# Interface edits in a minibinder against a type I restriction enzyme R protein N-terminal domain-containing protein

The target was a bacterial type I restriction enzyme R protein N-terminal domain-containing protein.

Target sequence: MRKLNLPAYDFRHRTEGEMTLVLDVYRKRFVKLTPEEEVRQRFARYLVEEKGFPASLIMTEYSLKLNKLTRRCDILVHKPAGHPALLVECKAPEVSISQASFDQVARYNLAFRVRYLIVTNGLKHYCCQLDFETEKISFLSEIPAYADLLTI

Starting binder sequence: MEKTEDEIFEELLEEARRKAREAMEEIRRRGGGEDTEDLAMMLMFFKAVAAVLEFLRKLRRRR

Here is the predicted structure of the unmutated complex.
């Protein structure tokens, strides 16, 4: 795949031996640049640049312990009060989105209890909203703006 | 009167099931095809949500 369905952004790269790294400003370190990592970095940047998300409220590769299990999500976004609001599962562009992809993100939501779930492979992006107050579930045509997360 | 978490999850389970049925019916109504790909993804997403909520319900009932 030559292009993602996400804007092209400038990223800092570094070479260490034969390995290419990219700066992750959320983890504040260089990480190995894989096809999945490119999707993760570009999608997080898309949220900041195009949807108004504060970079300081975005976590990449965030780990949470649930009982005795450790769960890690690709991107987690908090509201200013610290409550999790949005979860993204990232796949490499070569990976077809399947039932297993949606099952995975839904299972992670057992721990995070967010209102917005996103699955993306960088080419297609799918977003579901779970509204716990109105008890409705919606499939959204657009990725929400950060302001949409704050209306609750 | 506030709803409990269990009551909210039961309503969300019924909502997810309803949405999955609606997506499935619409796919069938269109006979499949390229314009039903997003409906299929919607169906998969709603089924995933329902499955997780069913799992939680089973845990509650076994306790």
């Amino acid at each position: 795949m030559r292009k993602l369905n996400l804007p092209a952004y400038d990223f800092r790269h570094r070479t260490e031996g034969e390995m290419t790294l990219v700066l992750d400003v959320y983890r504040k370190r260089f990480v190995k640049l894989t096809p999945e990592e490119e999707v993760r970095q570009r999608f997080a940047r898309y949220l900041v640049e195009e949807k108004g998300f504060p970079a300081s409220l975005i976590m990449t590769e965030y780990s949470l312990k649930l009982n005795k299990l450790t769960r890690r999500c690709d991107i987690l976004v908090h509201k200013p009060a610290g409550h999790p609001a949005l979860l993204v599962e990232c796949k490499a562009p070569e990976v077809s989105i399947s039932q297993a992809s949606f099952d995975q993100v839904a299972r992670y939501n057992l721990a995070f209890r967010v209102r917005y779930l996103i699955v993306t492979n960088g080419l297609k992006h799918y977003c579901c909203q779970l509204d716990f107050e109105t008890e409705k579930i919606s499939f959204l045509s657009e990725i929400p703006a950060y302001a949409d997360l704050l209306t609750i | 009167m506030e709803k409990t978490e269990d009551e909210i999850f039961e309503e969300l389970l019924e909502e997810a099931r309803r949405k999955a049925r609606e997506a499935m019916e619409e796919i069938r109504r269109r006979g499949g095809g390229e314009d039903t790909e997003d409906l299929a993804m919607m169906l998969m997403f709603f089924k995933a949500v329902a499955a997780v909520l069913e799992f939680l319900r089973k845990l509650r009932r076994r306790r």

All structures and effects on binding described here were computed by a prediction model, and none was measured experimentally.

## Contacts along both binder helices

The first variant introduced Glu37Val into the starting design, the initial reference, and predicted affinity decreased sharply. Glu37, in binder helix 2, had only grazed target Tyr126, yet with valine the model could not place the binder reliably. So light a contact did not explain the loss, although removal of the charge or valine's low helix propensity may have contributed.

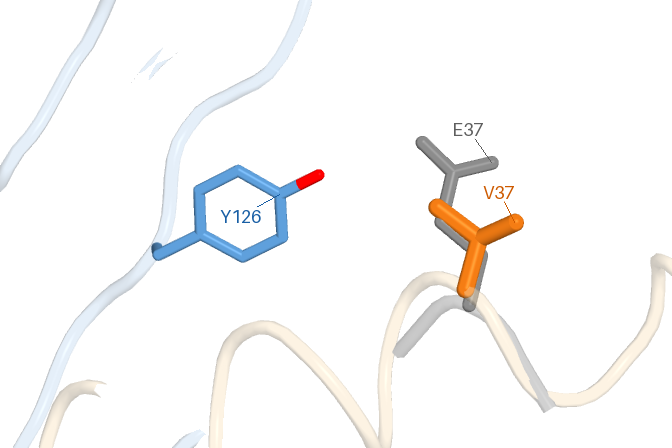
Glu37Val near target Tyr126, with the old side chain in gray, the new one in orange and target residues in blue. The close-ups each come from a single predicted structure, whose polar contacts are dashed; the text follows the consensus of the predictions, so the two can differ.

Met44Gly, also in helix 2, was strongly disfavored by the calculation. Met44 had rested against target Ser98, Gln99 and Phe102 and made a backbone hydrogen bond to Gln99, whereas the variant had no well-defined binding mode. Glycine offers no side chain to cover this surface and tends to loosen helices, and either effect could have been responsible.

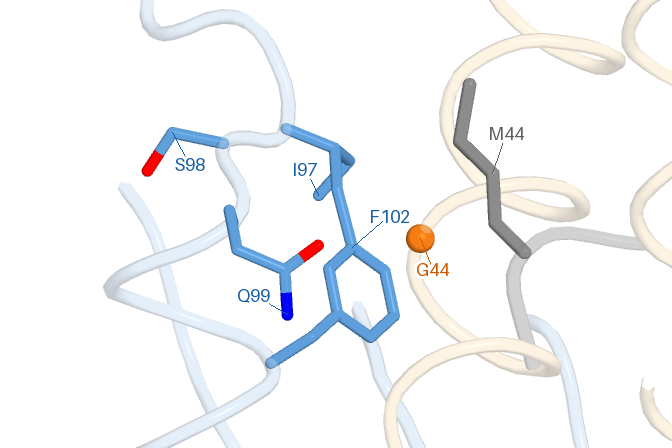
Met44Gly with target Ile97, Ser98, Gln99 and Phe102.

With Leu12Asp in helix 1, computed binding went down steeply. The leucine had lain against target Phe132, Glu135 and Ile137, and no dependable complex was obtained with aspartate. The edit probably removed useful hydrophobic packing while bringing a negative charge close to that of target Glu135.

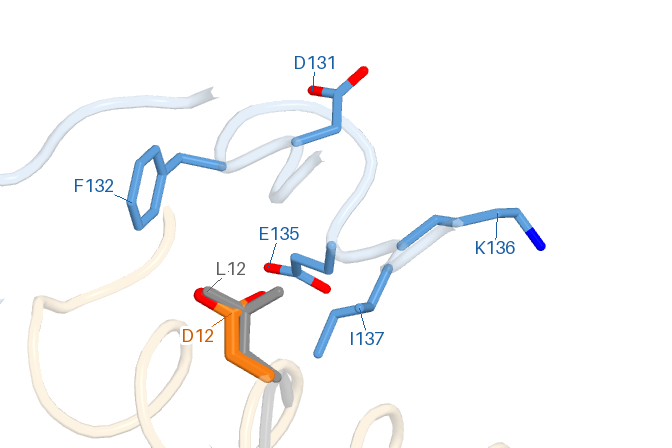
Leu12Asp, overlaid on the reference pose, with target Phe132, Glu135 and Ile137.

Phe45Lys was predicted to destabilize the complex greatly. From the middle of helix 2, Phe45 had reached into a pocket between a target helix (Phe102, Val105) and the adjoining strands (Leu117, Tyr126, Cys127, Cys128, Phe139). The lysine variant could not be docked with confidence, consistent with the cost of burying a charge in a largely nonpolar site that had held an aromatic ring.

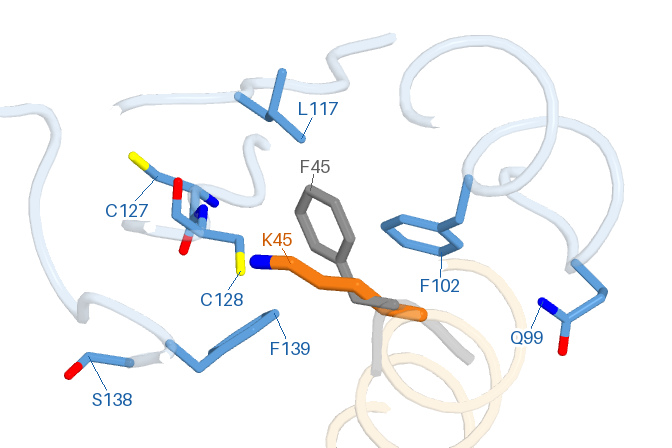
Phe45Lys, superimposed on the reference pose, with target Phe102, Leu117, Cys128 and Phe139.

The Lys19Leu variant was much less likely to bind, by the model. Lys19 in helix 1 had donated a hydrogen bond to the backbone of target Ile137, which a leucine side chain cannot do. The position of the edited binder was uncertain, so the loss of this polar link to the target strand remained only a plausible explanation.

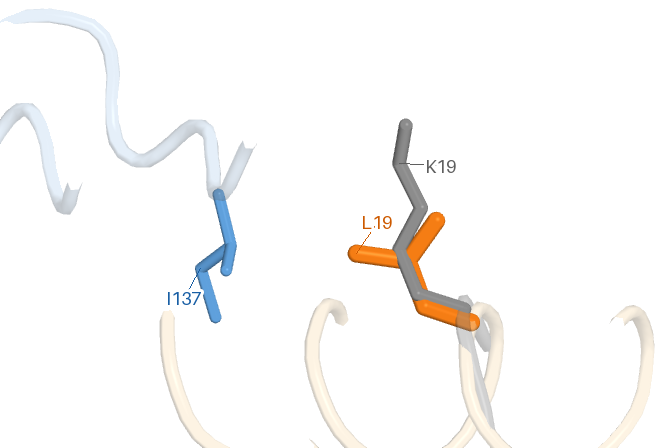
Lys19Leu beside target Ile137.

Ala48Met caused a large decrease in predicted affinity. Ala48 in helix 2 had sat against target Phe102 and Asp103, and methionine gave no trustworthy arrangement of the two chains. The binder and target helices probably approached too closely here to admit a long side chain. The starting design remained the reference.

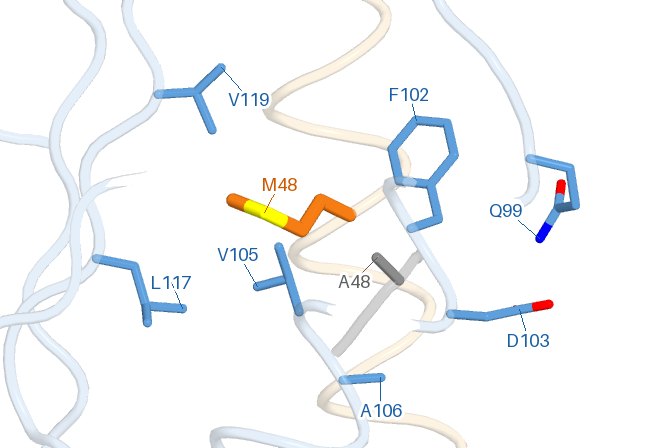
Ala48Met with target Phe102, Asp103, Val105 and Ala106.

## Helix 2 against the target helix and strands

Val52Thr increased predicted affinity. Val52 had contacted Ala106, Arg107 and Leu110 on the target helix, and threonine kept Ala106 and Leu110 while losing Arg107. Threonine has nearly the shape of valine, with a hydroxyl in place of one methyl group, and may have suited a partly exposed site, but the contacts alone did not account for the gain. This variant became the reference.

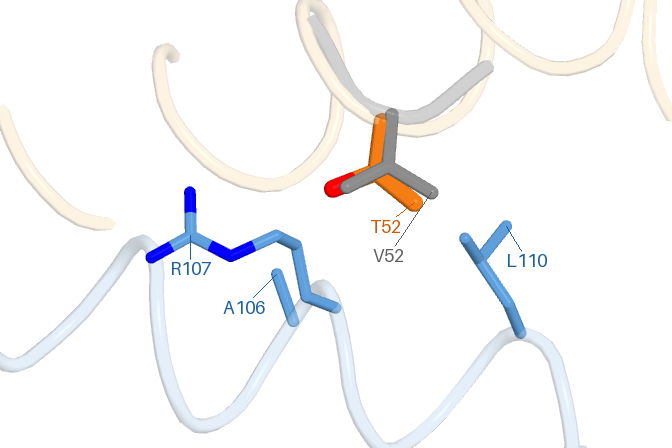
Val52Thr with target Ala106, Arg107 and Leu110.

Glu37Ile, made on the Thr52 background, was heavily disfavored by the calculation. In this reference Glu37 lay at the margin of contact with target Lys124 and Tyr126, while the isoleucine variant had no reliable placement. Like valine, isoleucine is uncharged and β-branched, so it may have given up a loose attraction to target Lys124 or strained the early part of helix 2.

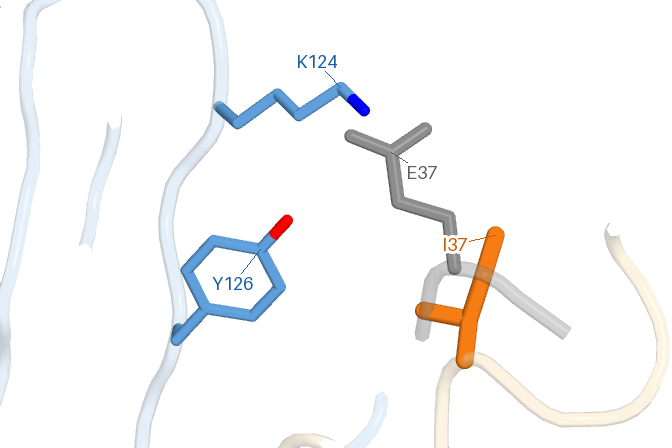
Glu37Ile near target Lys124 and Tyr126.

Computed binding went down markedly with Phe45Leu. Leucine still touched target Phe102, Cys128 and Phe139, but no longer reached Val105, Leu117, Tyr126 or Cys127. Together with the lysine result, this suggested that hydrophobicity alone was insufficient and that the pocket needed the volume and flat shape of the phenyl ring.

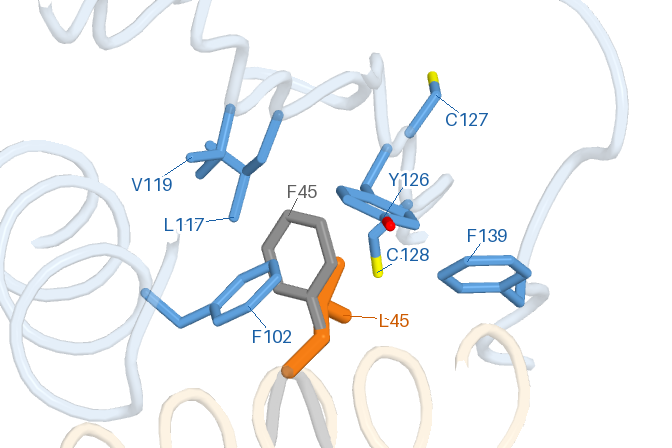
Phe45Leu among target Phe102, Leu117, Tyr126, Cys127, Cys128 and Phe139.

Glu37Tyr made the binder far less likely to bind, by the model. The faint contacts of glutamate with target Lys124 and Tyr126 gave way to a complex too uncertain to interpret. Because tyrosine is not β-branched, branching could not explain all three results at this position. Their common feature was the exchange of a carboxylate for a more hydrophobic group, which pointed to a role for charge or polarity.

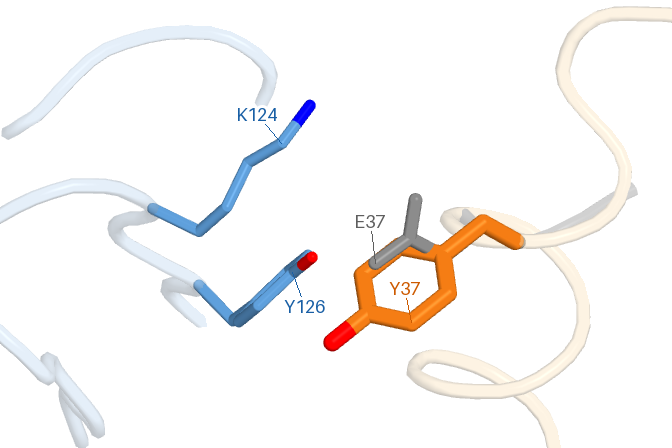
Glu37Tyr near target Lys124 and Tyr126.

Val49Ile was predicted to stabilize the complex. Valine in helix 2 had met only target Leu130, whereas isoleucine also reached Cys128 and Ile137, and binder Phe46 gained a contact with target Cys128. The added methylene group probably filled spare room over the nonpolar face of the target strands. The edit was carried forward, giving a reference with both Ile49 and Thr52.

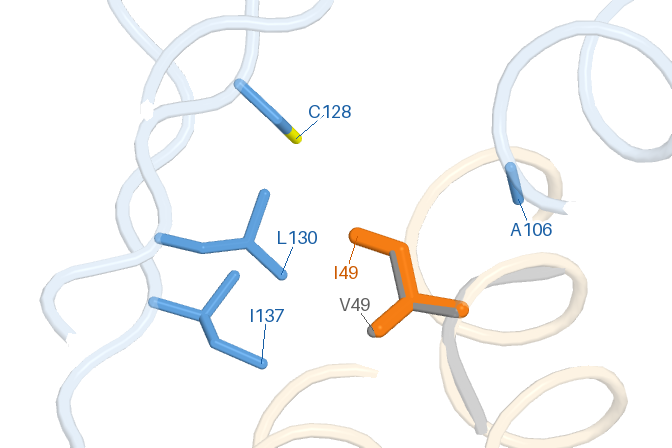
Val49Ile with target Cys128, Leu130 and Ile137.

## Helix 1 and the flanks of the hydrophobic core

Predicted affinity decreased with Glu15Leu. Leucine preserved the packing of this helix 1 position against target Lys136 and Ile137, but lost the hydrogen bond to the Ile137 backbone. Elsewhere, binder Ile8 gained contact with target Glu135 as binder Glu11 lost its packing there, binder Leu12 reached target Leu130, and binder Arg60 came near the like-charged target Arg113. The new packing apparently did not make up for the lost polar interaction.

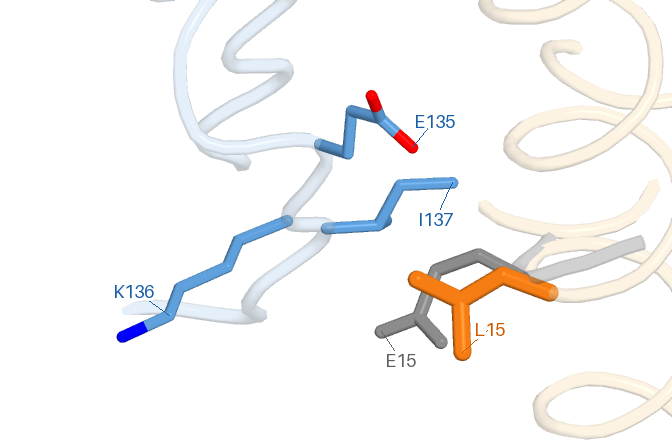
Glu15Leu with target Glu135, Lys136 and Ile137.

Phe9Leu left computed binding essentially unchanged. The phenyl ring, early in helix 1, had leaned on target Arg113 and Phe132, while leucine made no persistent contact with the target. Binder Arg60 again approached target Arg113. Unlike the ring at position 45, this one appeared to contribute little, and the reference was kept.

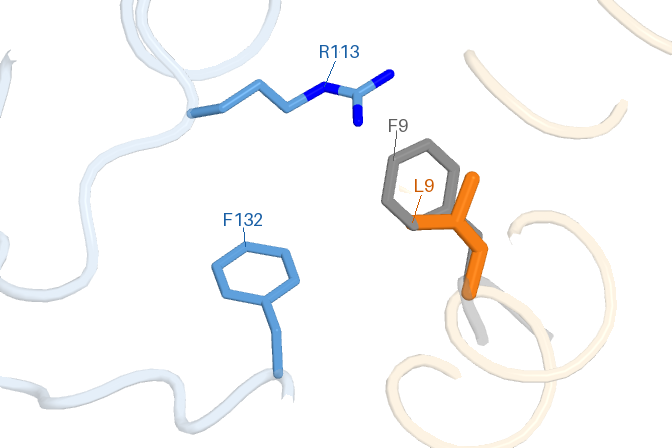
Phe9Leu with target Arg113 and Phe132.

Met44Thr was predicted to destabilize the complex substantially. Threonine retained contact with target Gln99 and Phe102 but lost Ser98 and the backbone hydrogen bond to Gln99. Farther along helix 2, binder Phe55 also lost its contact with target Leu110. Both threonine and glycine are shorter than methionine and less suited to a helix, so the site probably depended on side-chain reach, helix geometry or both.

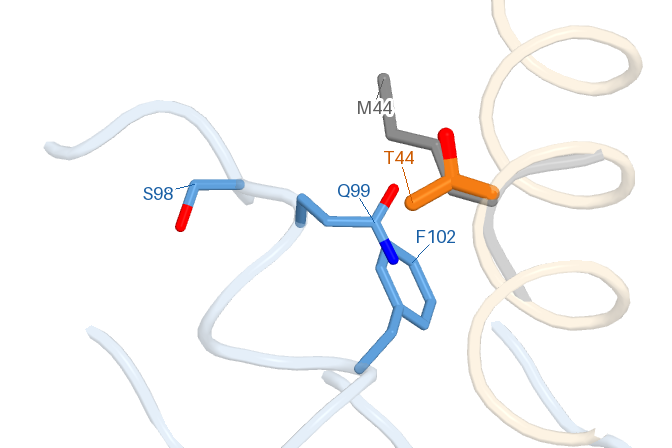
Met44Thr with target Ser98, Gln99 and Phe102.

The calculation neither favored nor disfavored Phe9Glu to any clear degree. Glutamate exchanged the ring's packing against target Arg113 and Phe132 for a salt bridge with Arg113. A complementary charge was thus tolerated at this site, but was not enough by itself to improve on the reference, and the edit was not retained.

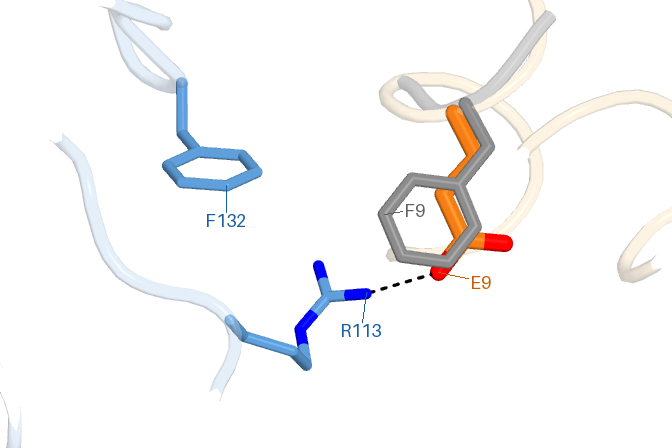
Phe9Glu with target Arg113 and Phe132.

With Phe9Asp, computed binding went up. Aspartate likewise replaced the aromatic packing with a salt bridge to target Arg113, and the gain came even though binder Arg60 moved near that same arginine. The shorter side chain may have held its carboxylate in a better position, or lost less flexibility on pairing, than glutamate did, although the shared salt bridge left the difference unexplained. Asp9 joined Ile49 and Thr52 in the reference.

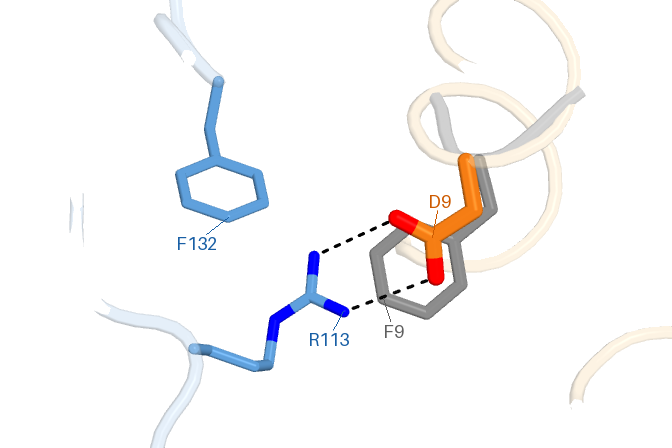
Phe9Asp with target Arg113 and Phe132.

## Helix 2 and the connecting loop

Lys47Arg had no appreciable effect on predicted affinity. Lysine and arginine at this helix 2 position each only brushed target Gln99. The edit conserved the positive charge and added no interaction, as might be expected for a residue on the rim of the interface. Lys47 was kept.

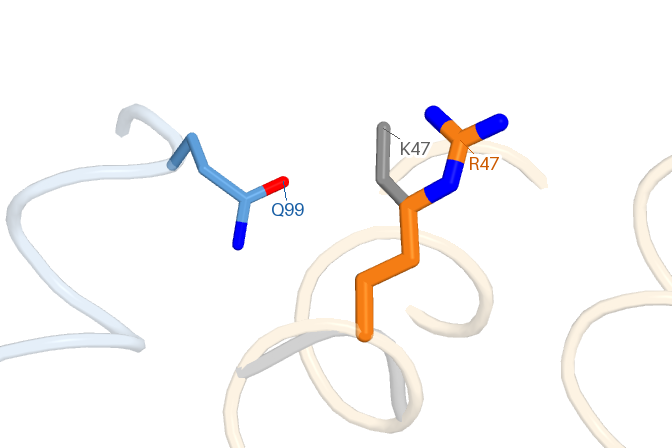
Lys47Arg near target Gln99.

The Ile49Lys variant was, by the model, much less likely to bind. Ile49 had covered target Cys128, Leu130 and Ile137, and with lysine no convincing complex emerged. The nonpolar character of this patch probably explained both its preference for isoleucine over valine and its intolerance of a charged amine. The reference retained Ile49.

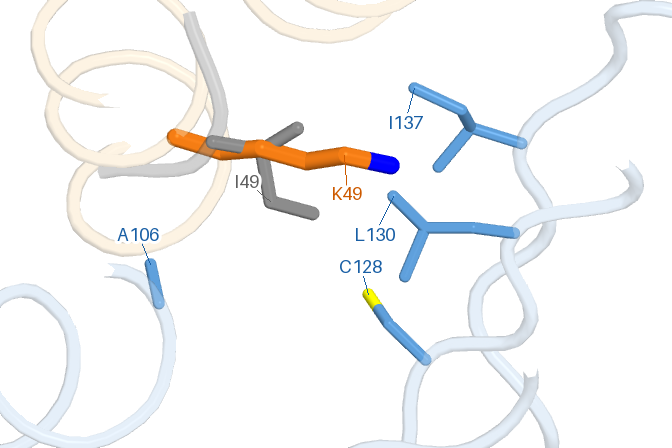
Ile49Lys, overlaid on the reference pose, with target Cys128, Leu130 and Ile137.

Computed binding stayed about level with Gly33Ala. This position lay in the loop between the binder helices, and neither residue made lasting contact with the target. The loop seemed to accommodate the added methyl group without benefit, and the edit was not carried forward.

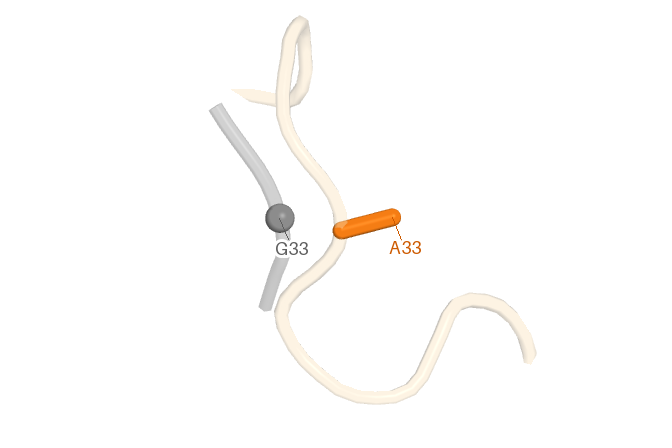
Gly33Ala, with no target residue close enough to be drawn.

## The complete interface

The best design overall combined Phe9Asp, Val49Ile and Val52Thr, and its predicted affinity was far higher than that of the starting design. Its interface was modelled with confidence.

Final binder sequence: MEKTEDEIDEELLEEARRKAREAMEEIRRRGGGEDTEDLAMMLMFFKAIAATLEFLRKLRRRR

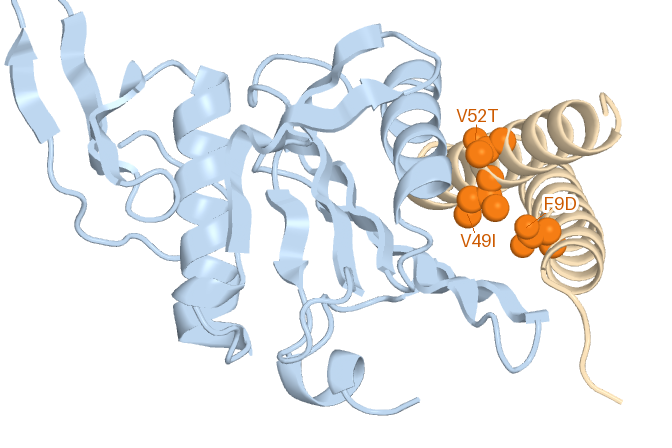
The whole final complex, with the target in pale blue, the binder in pale orange and side chains that differ from the start as orange spheres.

The predictions favored a closely fitted hydrophobic core, carried mainly by binder helix 2. Position 45 preferred phenylalanine in the pocket around target Phe102, Leu117, Tyr126 and Phe139, and position 44 preferred the long methionine side chain across target Ser98, Gln99 and Phe102. Alanine suited position 48 against the target helix, isoleucine suited position 49 over target Cys128, Leu130 and Ile137, and threonine was preferred to valine at position 52 beside target Ala106 and Leu110. From helix 1, Leu12 extended the nonpolar surface to target Phe132 and Ile137.

Around this core, the predictions favored polar side chains: aspartate at binder position 9 opposite target Arg113, glutamate at 15 by the backbone of target Ile137, and glutamate at 37 near target Lys124. Lysine was also preferred to leucine at binder position 19 in the starting design, although its hydrogen bond was not seen in the final complex.

The edits to avoid, according to the model, were those that put a charge at binder position 12, 45 or 49, shortened the side chain at 44 or 45, added bulk at 48, or placed a hydrophobic residue at 15, 19 or 37. Conservative edits at positions 33 and 47 made little computed difference. Visible contact was an imperfect guide to these preferences, since binder Phe9 touched the target yet was replaceable, whereas Glu37 scarcely reached it and tolerated none of the replacements tried.